# Fitting a minibinder to a DUF1376 protein

A leucine sits on a helix of the DUF1376 domain-containing protein from Agrobacterium vitis, a hydrophobic side chain amid arginines and aspartates. This surface is the target of a 68-residue helical minibinder.

Target sequence: MSKRLAYHRRYHAEALEGFRGLTLEQRGAYQTILDLIYDNGGPLEYRERWLAGQLNCSVRKARSLVTDLVELGKLYVSDDHMIANRRADIELLDARAVYDATSRAAAEREERKRATKHTDFAPAGRHRKN

Starting binder: QEMSDEEFEEMLERLTKEIEELADEEELKEVERYVAKARSAKLSPDEKRAVRTYLSMLLRELKRKAAQ

The two are predicted to dock like this:
Amino acid sequence: MSKRLAYHRRYHAEALEGFRGLTLEQRGAYQTILDLIYDNGGPLEYRERWLAGQLNCSVRKARSLVTDLVELGKLYVSDDHMIANRRADIELLDARAVYDATSRAAAEREERKRATKHTDFAPAGRHRKN
Amino acid sequence: QEMSDEEFEEMLERLTKEIEELADEEELKEVERYVAKARSAKLSPDEKRAVRTYLSMLLRELKRKAAQ
């Protein structure tokens, strides 16, 4: 179960540079596929009919757009038929690392709070192997 | 097809070693940063596969560049 990324920082100048040379249709498909990858939390299984539905176009058009974007170096398709993007691969792992670090810090704060709170009595056998 | 933590670590070591043999300094810095994050995170099976997908892609590209 991948952790979806609901939002991420996007620099407009970098985005415009990334769109340079894309037709309007290619840009629309590229942005939509990136959103789908981030929403999925990772690479997308390359399911042509499903993707055509997401792009609101014919299957032939969706296939053509993916082919174009791969040729232009915007997407890649893995050996096990996953659609991915190099920048998104990095951003998703970065976001996961931040999430884990934040979760660990929150858990440590809660543990310290429990450790400093008075309980009625500590249970016997507080030291356990494993 | 769920990758164990041990299998994941073996995959990271194997792919990183091959990438190090072909990558330039900047590419290697990026890969090392990525792999360090992958080791520190608690990844789901799907996320482990995504890491493998990314590293496999980089290696394929480096081999292609080296073969030109």
């Amino acid at each position: 179960m991948s952790k979806r990324l609901a939002y991420h920082r996007r620099y407009h100048a970098e985005a415009l540079e990334g769109f340079r040379g894309l037709t309007l249709e290619q840009r629309g498909a590229y942005q939509t596929i990136l959103d789908l990858i981030y929403d999925n939390g990772g690479p997308l299984e390359y399911r042509e009919r499903w993707l055509a539905g997401q792009l609101n176009c014919s299957v032939r058009k969706a296939r053509s757009l993916v082919t174009d974007l791969v040729e232009l170096g915007k997407l890649y398709v893995s050996d096990d038929h996953m659609i991915a993007n190099r920048r998104a691969d990095i951003e998703l792992l970065d976001a996961r690392a931040v999430y884990d670090a934040t979760s660990r810090a929150a858990a440590e704060r809660e543990e310290r709070k429990r450790a400093t709170k008075h309980t009625d009595f500590a249970p016997a056998g507080r030291h356990r192997k494993n | 097809q769920e990758m164990s933590d041990e299998e994941f670590e073996e995959m990271l070591e194997r792919l990183t070693k091959e990438i190090e043999e072909l990558a330039d300094e900047e590419e290697l810095k990026e890969v090392e940063r990525y792999v360090a994050k992958a080791r520190s995170a608690k990844l789901s099976p799907d996320e482990k596969r995504a890491v493998r997908t990314y590293l496999s892609m980089l290696l394929r590209e480096l081999k292609r560049k080296a073969a030109q």

Every structure and every effect on binding described here is predicted by computation, not measured. Each round makes one mutation in the parent sequence, the best binder so far.

## Round 1: serine in place of Met57

Problem. Met57, on the binder's third helix, lies against target Tyr76 and Arg86. How does serine fare there?

Solution. It ranks lower and is dropped. Serine still touches Tyr76 and hydrogen-bonds to Arg86, but binder Glu47 loses contact with target Ser2, and binder Arg60 with the backbone of target Val77. Serine may be too short for this space.

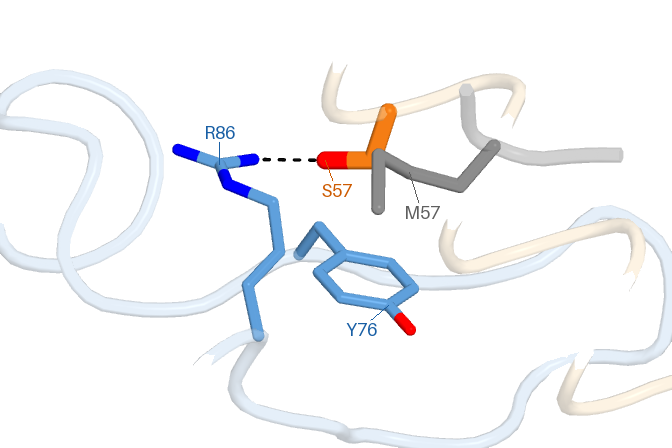
Serine (orange) in place of Met57 (gray), with target Tyr76 and Arg86 (blue). Dashes in these pictures mark polar contacts in a single prediction; the text follows the consensus of the predictions, so the two can differ.

## Round 2: glutamine in place of Leu43

Problem. Leu43, in a binder loop, only grazes target Leu93 and Arg96. What does glutamine do?

Solution. Predicted binding is far weaker, and the parent sequence stays. No reliable binding arrangement emerges. Such light contacts hardly explain this, though leucine may support the loop's shape.

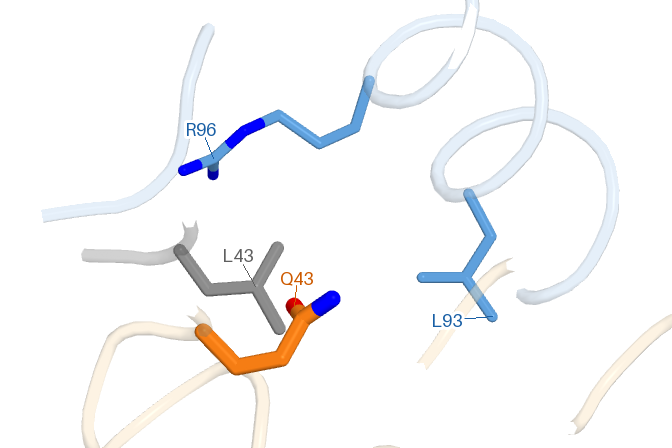
Glutamine in place of Leu43, with target Leu93 and Arg96.

## Round 3: phenylalanine in place of Tyr34

Problem. Tyr34, on the binder's second helix, rests on target Ile90 and Leu93. What follows when phenylalanine removes its hydroxyl?

Solution. The variant ranks far lower and is discarded. Its position on the target is uncertain. The hydroxyl appears to matter, although the parent's contacts do not show why.

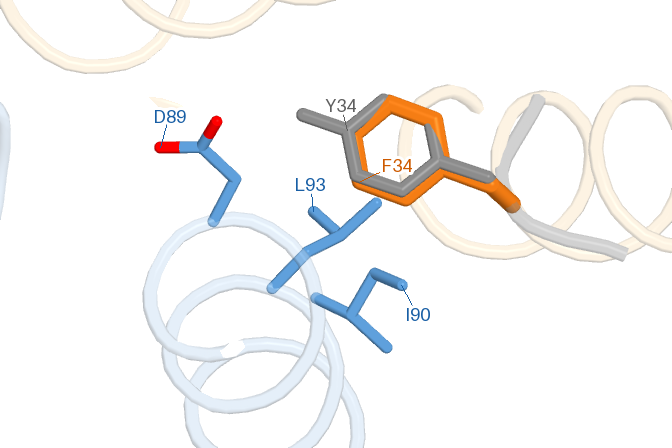
Phenylalanine in place of Tyr34, overlaid on the parent's pose, with target Asp89, Ile90 and Leu93.

## Round 4: lysine in place of Tyr54

Problem. Tyr54, on the binder's third helix, presses against target Asp89 and Ile90. How does lysine compare?

Solution. It is predicted to be very damaging and is not kept. The complex cannot be modelled with confidence. Lysine could in principle pair with the aspartate, but a flexible chain probably cannot replace a broad ring against Ile90.

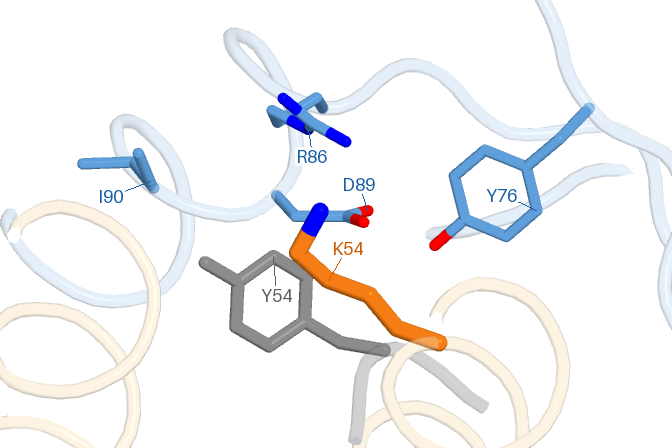
Lysine in place of Tyr54, with target Tyr76, Arg86, Asp89 and Ile90.

## Round 5: asparagine in place of Glu30

Problem. Glu30, on the binder's second helix, forms a salt bridge with target Arg86. What happens with the shorter, neutral asparagine?

Solution. Predicted binding is much weaker, so glutamate remains. The binder finds no dependable placement. Asparagine cannot make the salt bridge, but this result alone does not establish that as the cause.

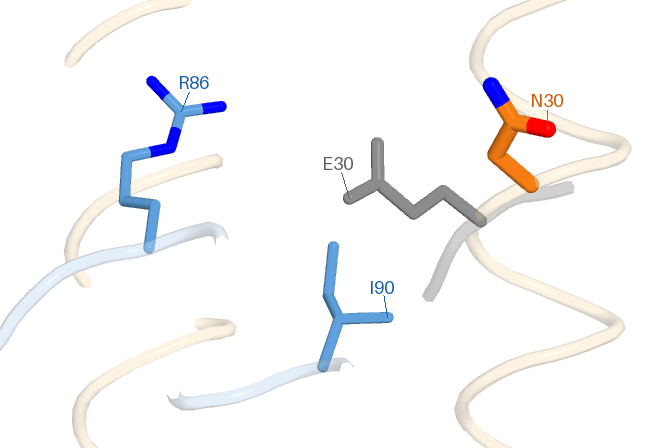
Asparagine in place of Glu30, with target Arg86 and Ile90.

## Round 6: methionine in place of Lys37

Problem. Lys37, on the binder's second helix, lies along target Leu93 and Asp94 and pairs with the aspartate's charge. What is methionine's effect?

Solution. The design ranks far lower and is set aside, with no trustworthy model of the complex. Methionine offers similar reach without the charge, which suggests that pairing with Asp94 matters.

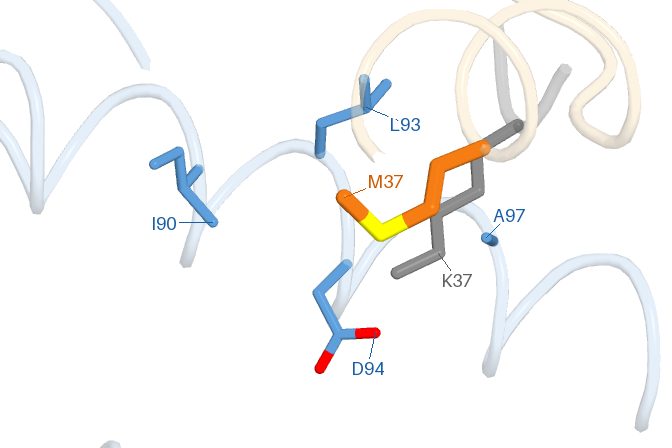
Methionine in place of Lys37, with target Ile90, Leu93, Asp94 and Ala97.

## Round 7: phenylalanine in place of Thr16

Problem. Thr16, on the binder's first helix, has no consistent contact with the target. What comes of putting phenylalanine there?

Solution. The mutation is predicted to be highly damaging, and threonine stays. How the variant would dock is unclear. Interface contacts offer no explanation; the bulky ring might disturb the binder's own fold.

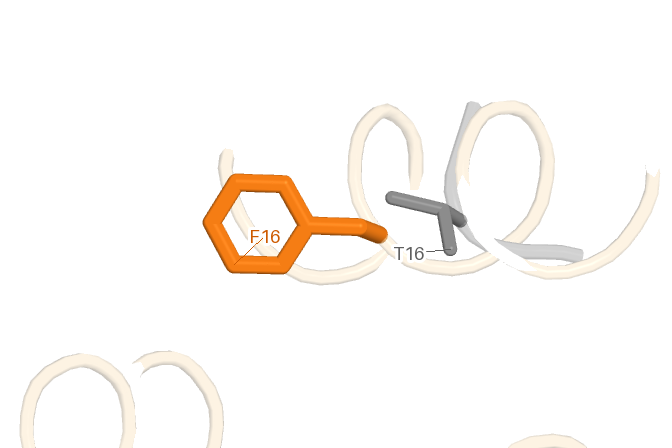
Phenylalanine in place of Thr16, with no target residue near enough to draw.

## Round 8: asparagine in place of Met57

Problem. Binder Met57 still leans on target Tyr76 and Arg86. How does asparagine fare there?

Solution. It ranks higher, and this variant becomes the parent sequence. Asn57 keeps the contact with Tyr76 but not with Arg86. A polar side chain larger than serine may suit this spot, although no new contact accounts for the gain.

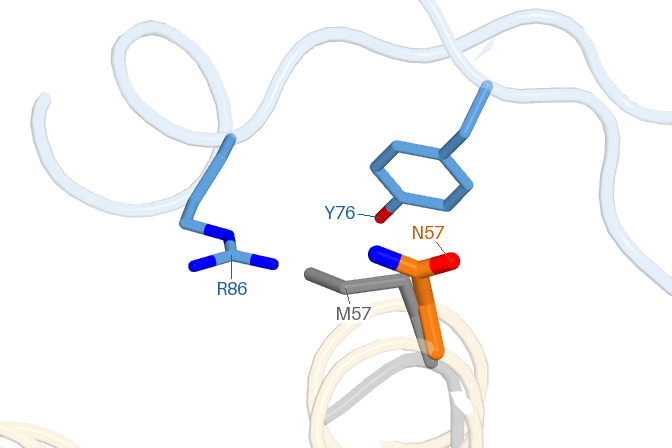
Asparagine in place of Met57, with target Tyr76 and Arg86.

## Round 9: glutamate in place of Ala41

Problem. Ala41, in the binder's loop, just brushes target Arg96 and Asp100. What does glutamate do here?

Solution. Predicted binding is far weaker, and the mutation is rejected. No convincing complex results. Repulsion from Asp100 plausibly outweighs any attraction to Arg96.

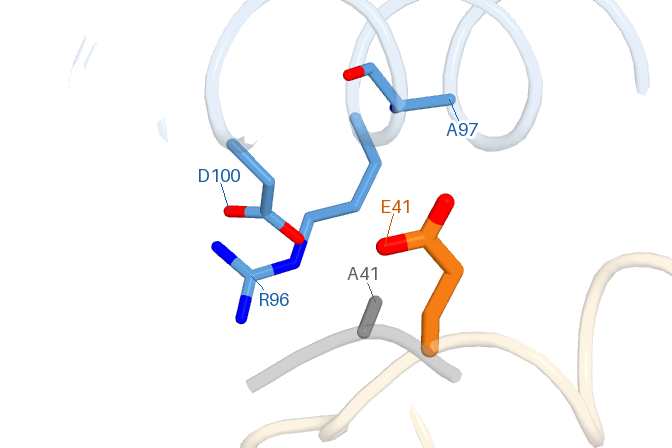
Glutamate in place of Ala41, with target Arg96, Ala97 and Asp100.

## Round 10: leucine in place of Ala41

Problem. Binder Ala41 again starts at the fringe of target Arg96 and Asp100. What does leucine do here?

Solution. It is predicted to be advantageous and joins Asn57 in the parent sequence. Leu41 settles against target Ala97 and Asp100, while the backbone of binder Lys42 loses its hydrogen bond to Asp100. The larger, uncharged side chain probably covers surface that alanine leaves open.

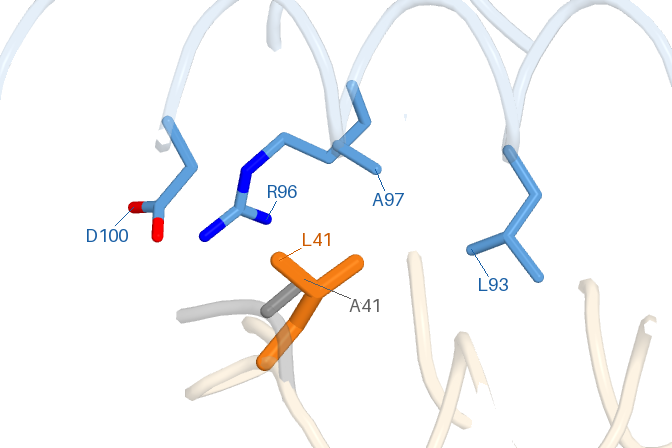
Leucine in place of Ala41, with target Leu93, Arg96, Ala97 and Asp100.

## Round 11: glycine in place of Thr53

Problem. Thr53, on the binder's third helix, sits against Tyr76 on a target strand. What follows when glycine removes the side chain?

Solution. Predicted binding is stronger, and glycine is carried forward. Gly53 only skims target Tyr76 and Ser78, but other binder residues gain: Arg52 pairs with target Asp80, the Tyr54 backbone hydrogen-bonds to target Tyr76, and Leu41 reaches target Leu93. Binder Arg60 loses its hydrogen bond to the backbone of target Val77. Glycine usually destabilizes helices, yet here the missing bulk may let the binder sit closer.

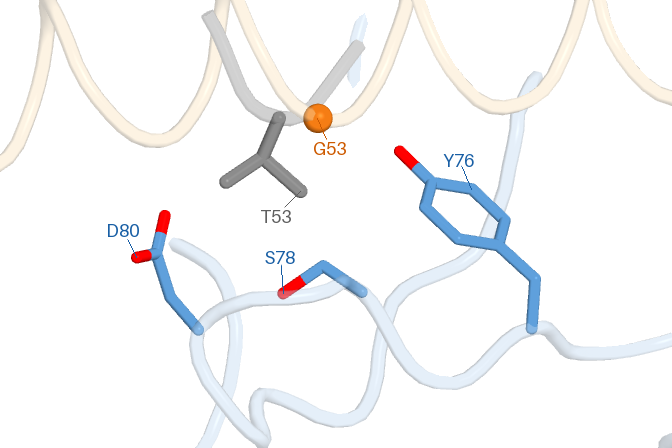
Glycine in place of Thr53, with target Tyr76, Ser78 and Asp80.

## Round 12: histidine in place of Glu47

Problem. Glu47, early in the binder's third helix, makes a salt bridge with target Arg96. How does histidine compare?

Solution. It ranks lower, so glutamate is retained. Histidine touches Arg96 without forming a salt bridge. Being mostly neutral, it probably cannot replace the attraction between opposite charges.

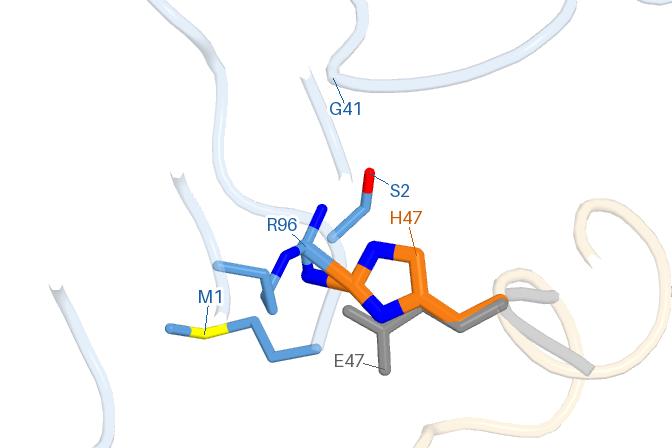
Histidine in place of Glu47, with target Met1, Ser2, Gly41 and Arg96.

## Round 13: aspartate in place of Glu30

Problem. Binder Glu30 now touches target Ile90 as well as pairing with target Arg86. What happens with the shorter aspartate?

Solution. The mutation is predicted to be tolerated, ranking about level, and the parent sequence stands. Asp30 holds no lasting target contact, and binder Arg33 loses a salt bridge to target Asp94. Binder Asn57 gains a hydrogen bond to Arg86, which may compensate.

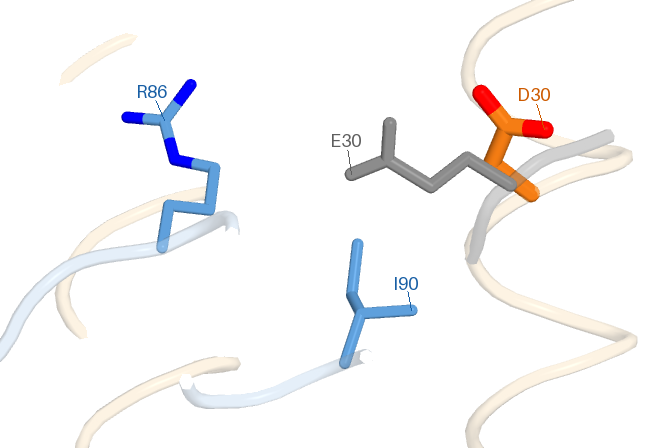
Aspartate in place of Glu30, with target Arg86 and Ile90.

## Round 14: arginine in place of Lys37

Problem. Binder Lys37 now spans target Leu93, Asp94 and Ala97, with a salt bridge to the aspartate. What is arginine's effect?

Solution. Predicted binding is about the same, and lysine stays. Arginine preserves that bridge and the packing against Leu93 and Ala97, though binder Glu30 loses its bridge to target Arg86. Taken with methionine's result, this suggests a need for a long, positive side chain.

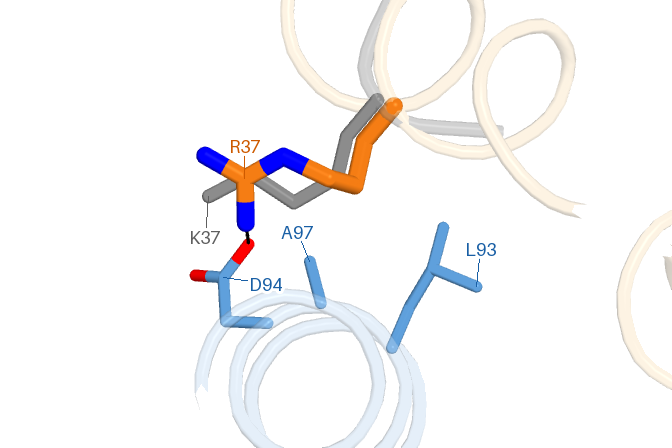
Arginine in place of Lys37, with target Leu93, Asp94 and Ala97.

## Round 15: lysine in place of Glu30

Problem. Binder Glu30 pairs with target Arg86 and touches target Ile90. What follows when lysine reverses its charge?

Solution. The rank is essentially unchanged, and the parent sequence is kept. As with aspartate, position 30 disengages, binder Arg33 parts from target Asp94, and binder Asn57 hydrogen-bonds to Arg86. The Glu30 salt bridge thus seems dispensable in this parent. The damage in round 5 arises in a sequence lacking Asn57, which might explain the difference, but the two parents also differ elsewhere.

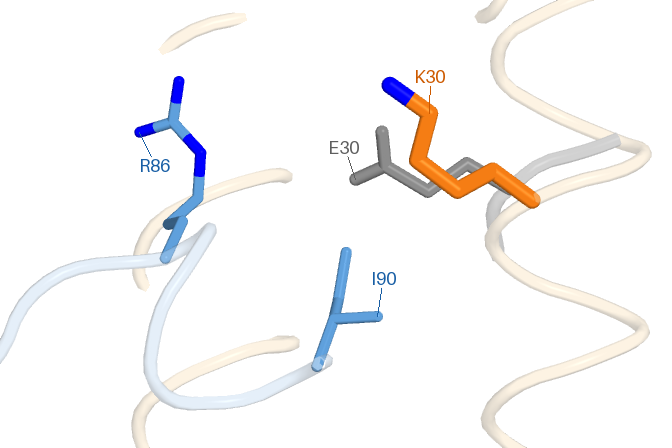
Lysine in place of Glu30, with target Arg86 and Ile90.

## Round 16: tryptophan in place of Ala50

Problem. Ala50, on the binder's third helix, meets Pro43 in a target loop. How does tryptophan fare?

Solution. It ranks about the same and is not adopted. The ring spreads across target Ser2, Gly41, Gly42 and Pro43. These loops apparently leave room for bulk, but the wider contact brings no predicted benefit.

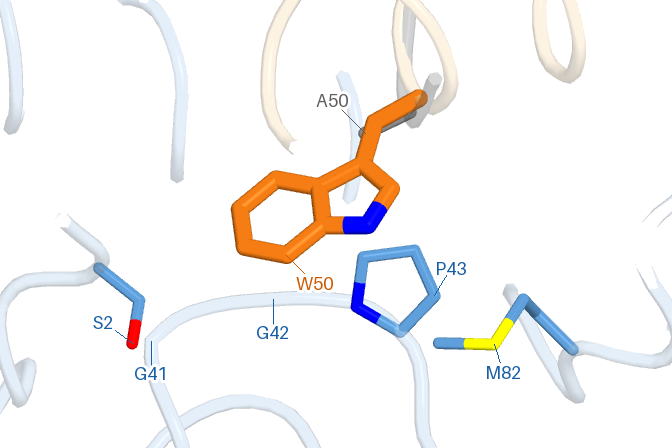
Tryptophan in place of Ala50, with target Ser2, Gly41, Gly42, Pro43 and Met82.

## The resulting design

The best design has leucine in place of Ala41, glycine in place of Thr53 and asparagine in place of Met57. It ranks far higher than the start, and its interface is predicted with confidence.

Final binder: QEMSDEEFEEMLERLTKEIEELADEEELKEVERYVAKARSLKLSPDEKRAVRGYLSNLLRELKRKAAQ

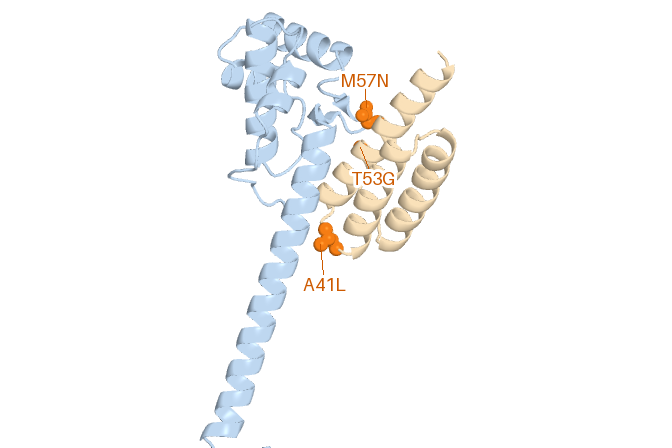
The final complex, with the target pale blue, the binder pale orange and side chains that differ from the start as orange spheres.

## What this target wants

Along the target helix bearing Ile90, Leu93 and Ala97, the predictions favor tyrosines at binder positions 34 and 54 and leucine at 41. They also favor matched charges: lysine or arginine at binder position 37 for target Asp94, and glutamate at 47 for target Arg96. Beside target Tyr76 they prefer glycine at 53 and asparagine at 57, with binder Arg52 and Arg60 reaching target Asp80 and Asp79, respectively. In the final design, binder position 50 accepts tryptophan, and 30 accepts aspartate or lysine.

In the binder, the predictions argue against glutamate at 41, histidine at 47, lysine at 54, serine at 57, methionine at 37 and even phenylalanine at 34, as well as asparagine at 30 in the starting sequence. They also favor keeping binder Thr16 and Leu43, although these make little or no contact with the target.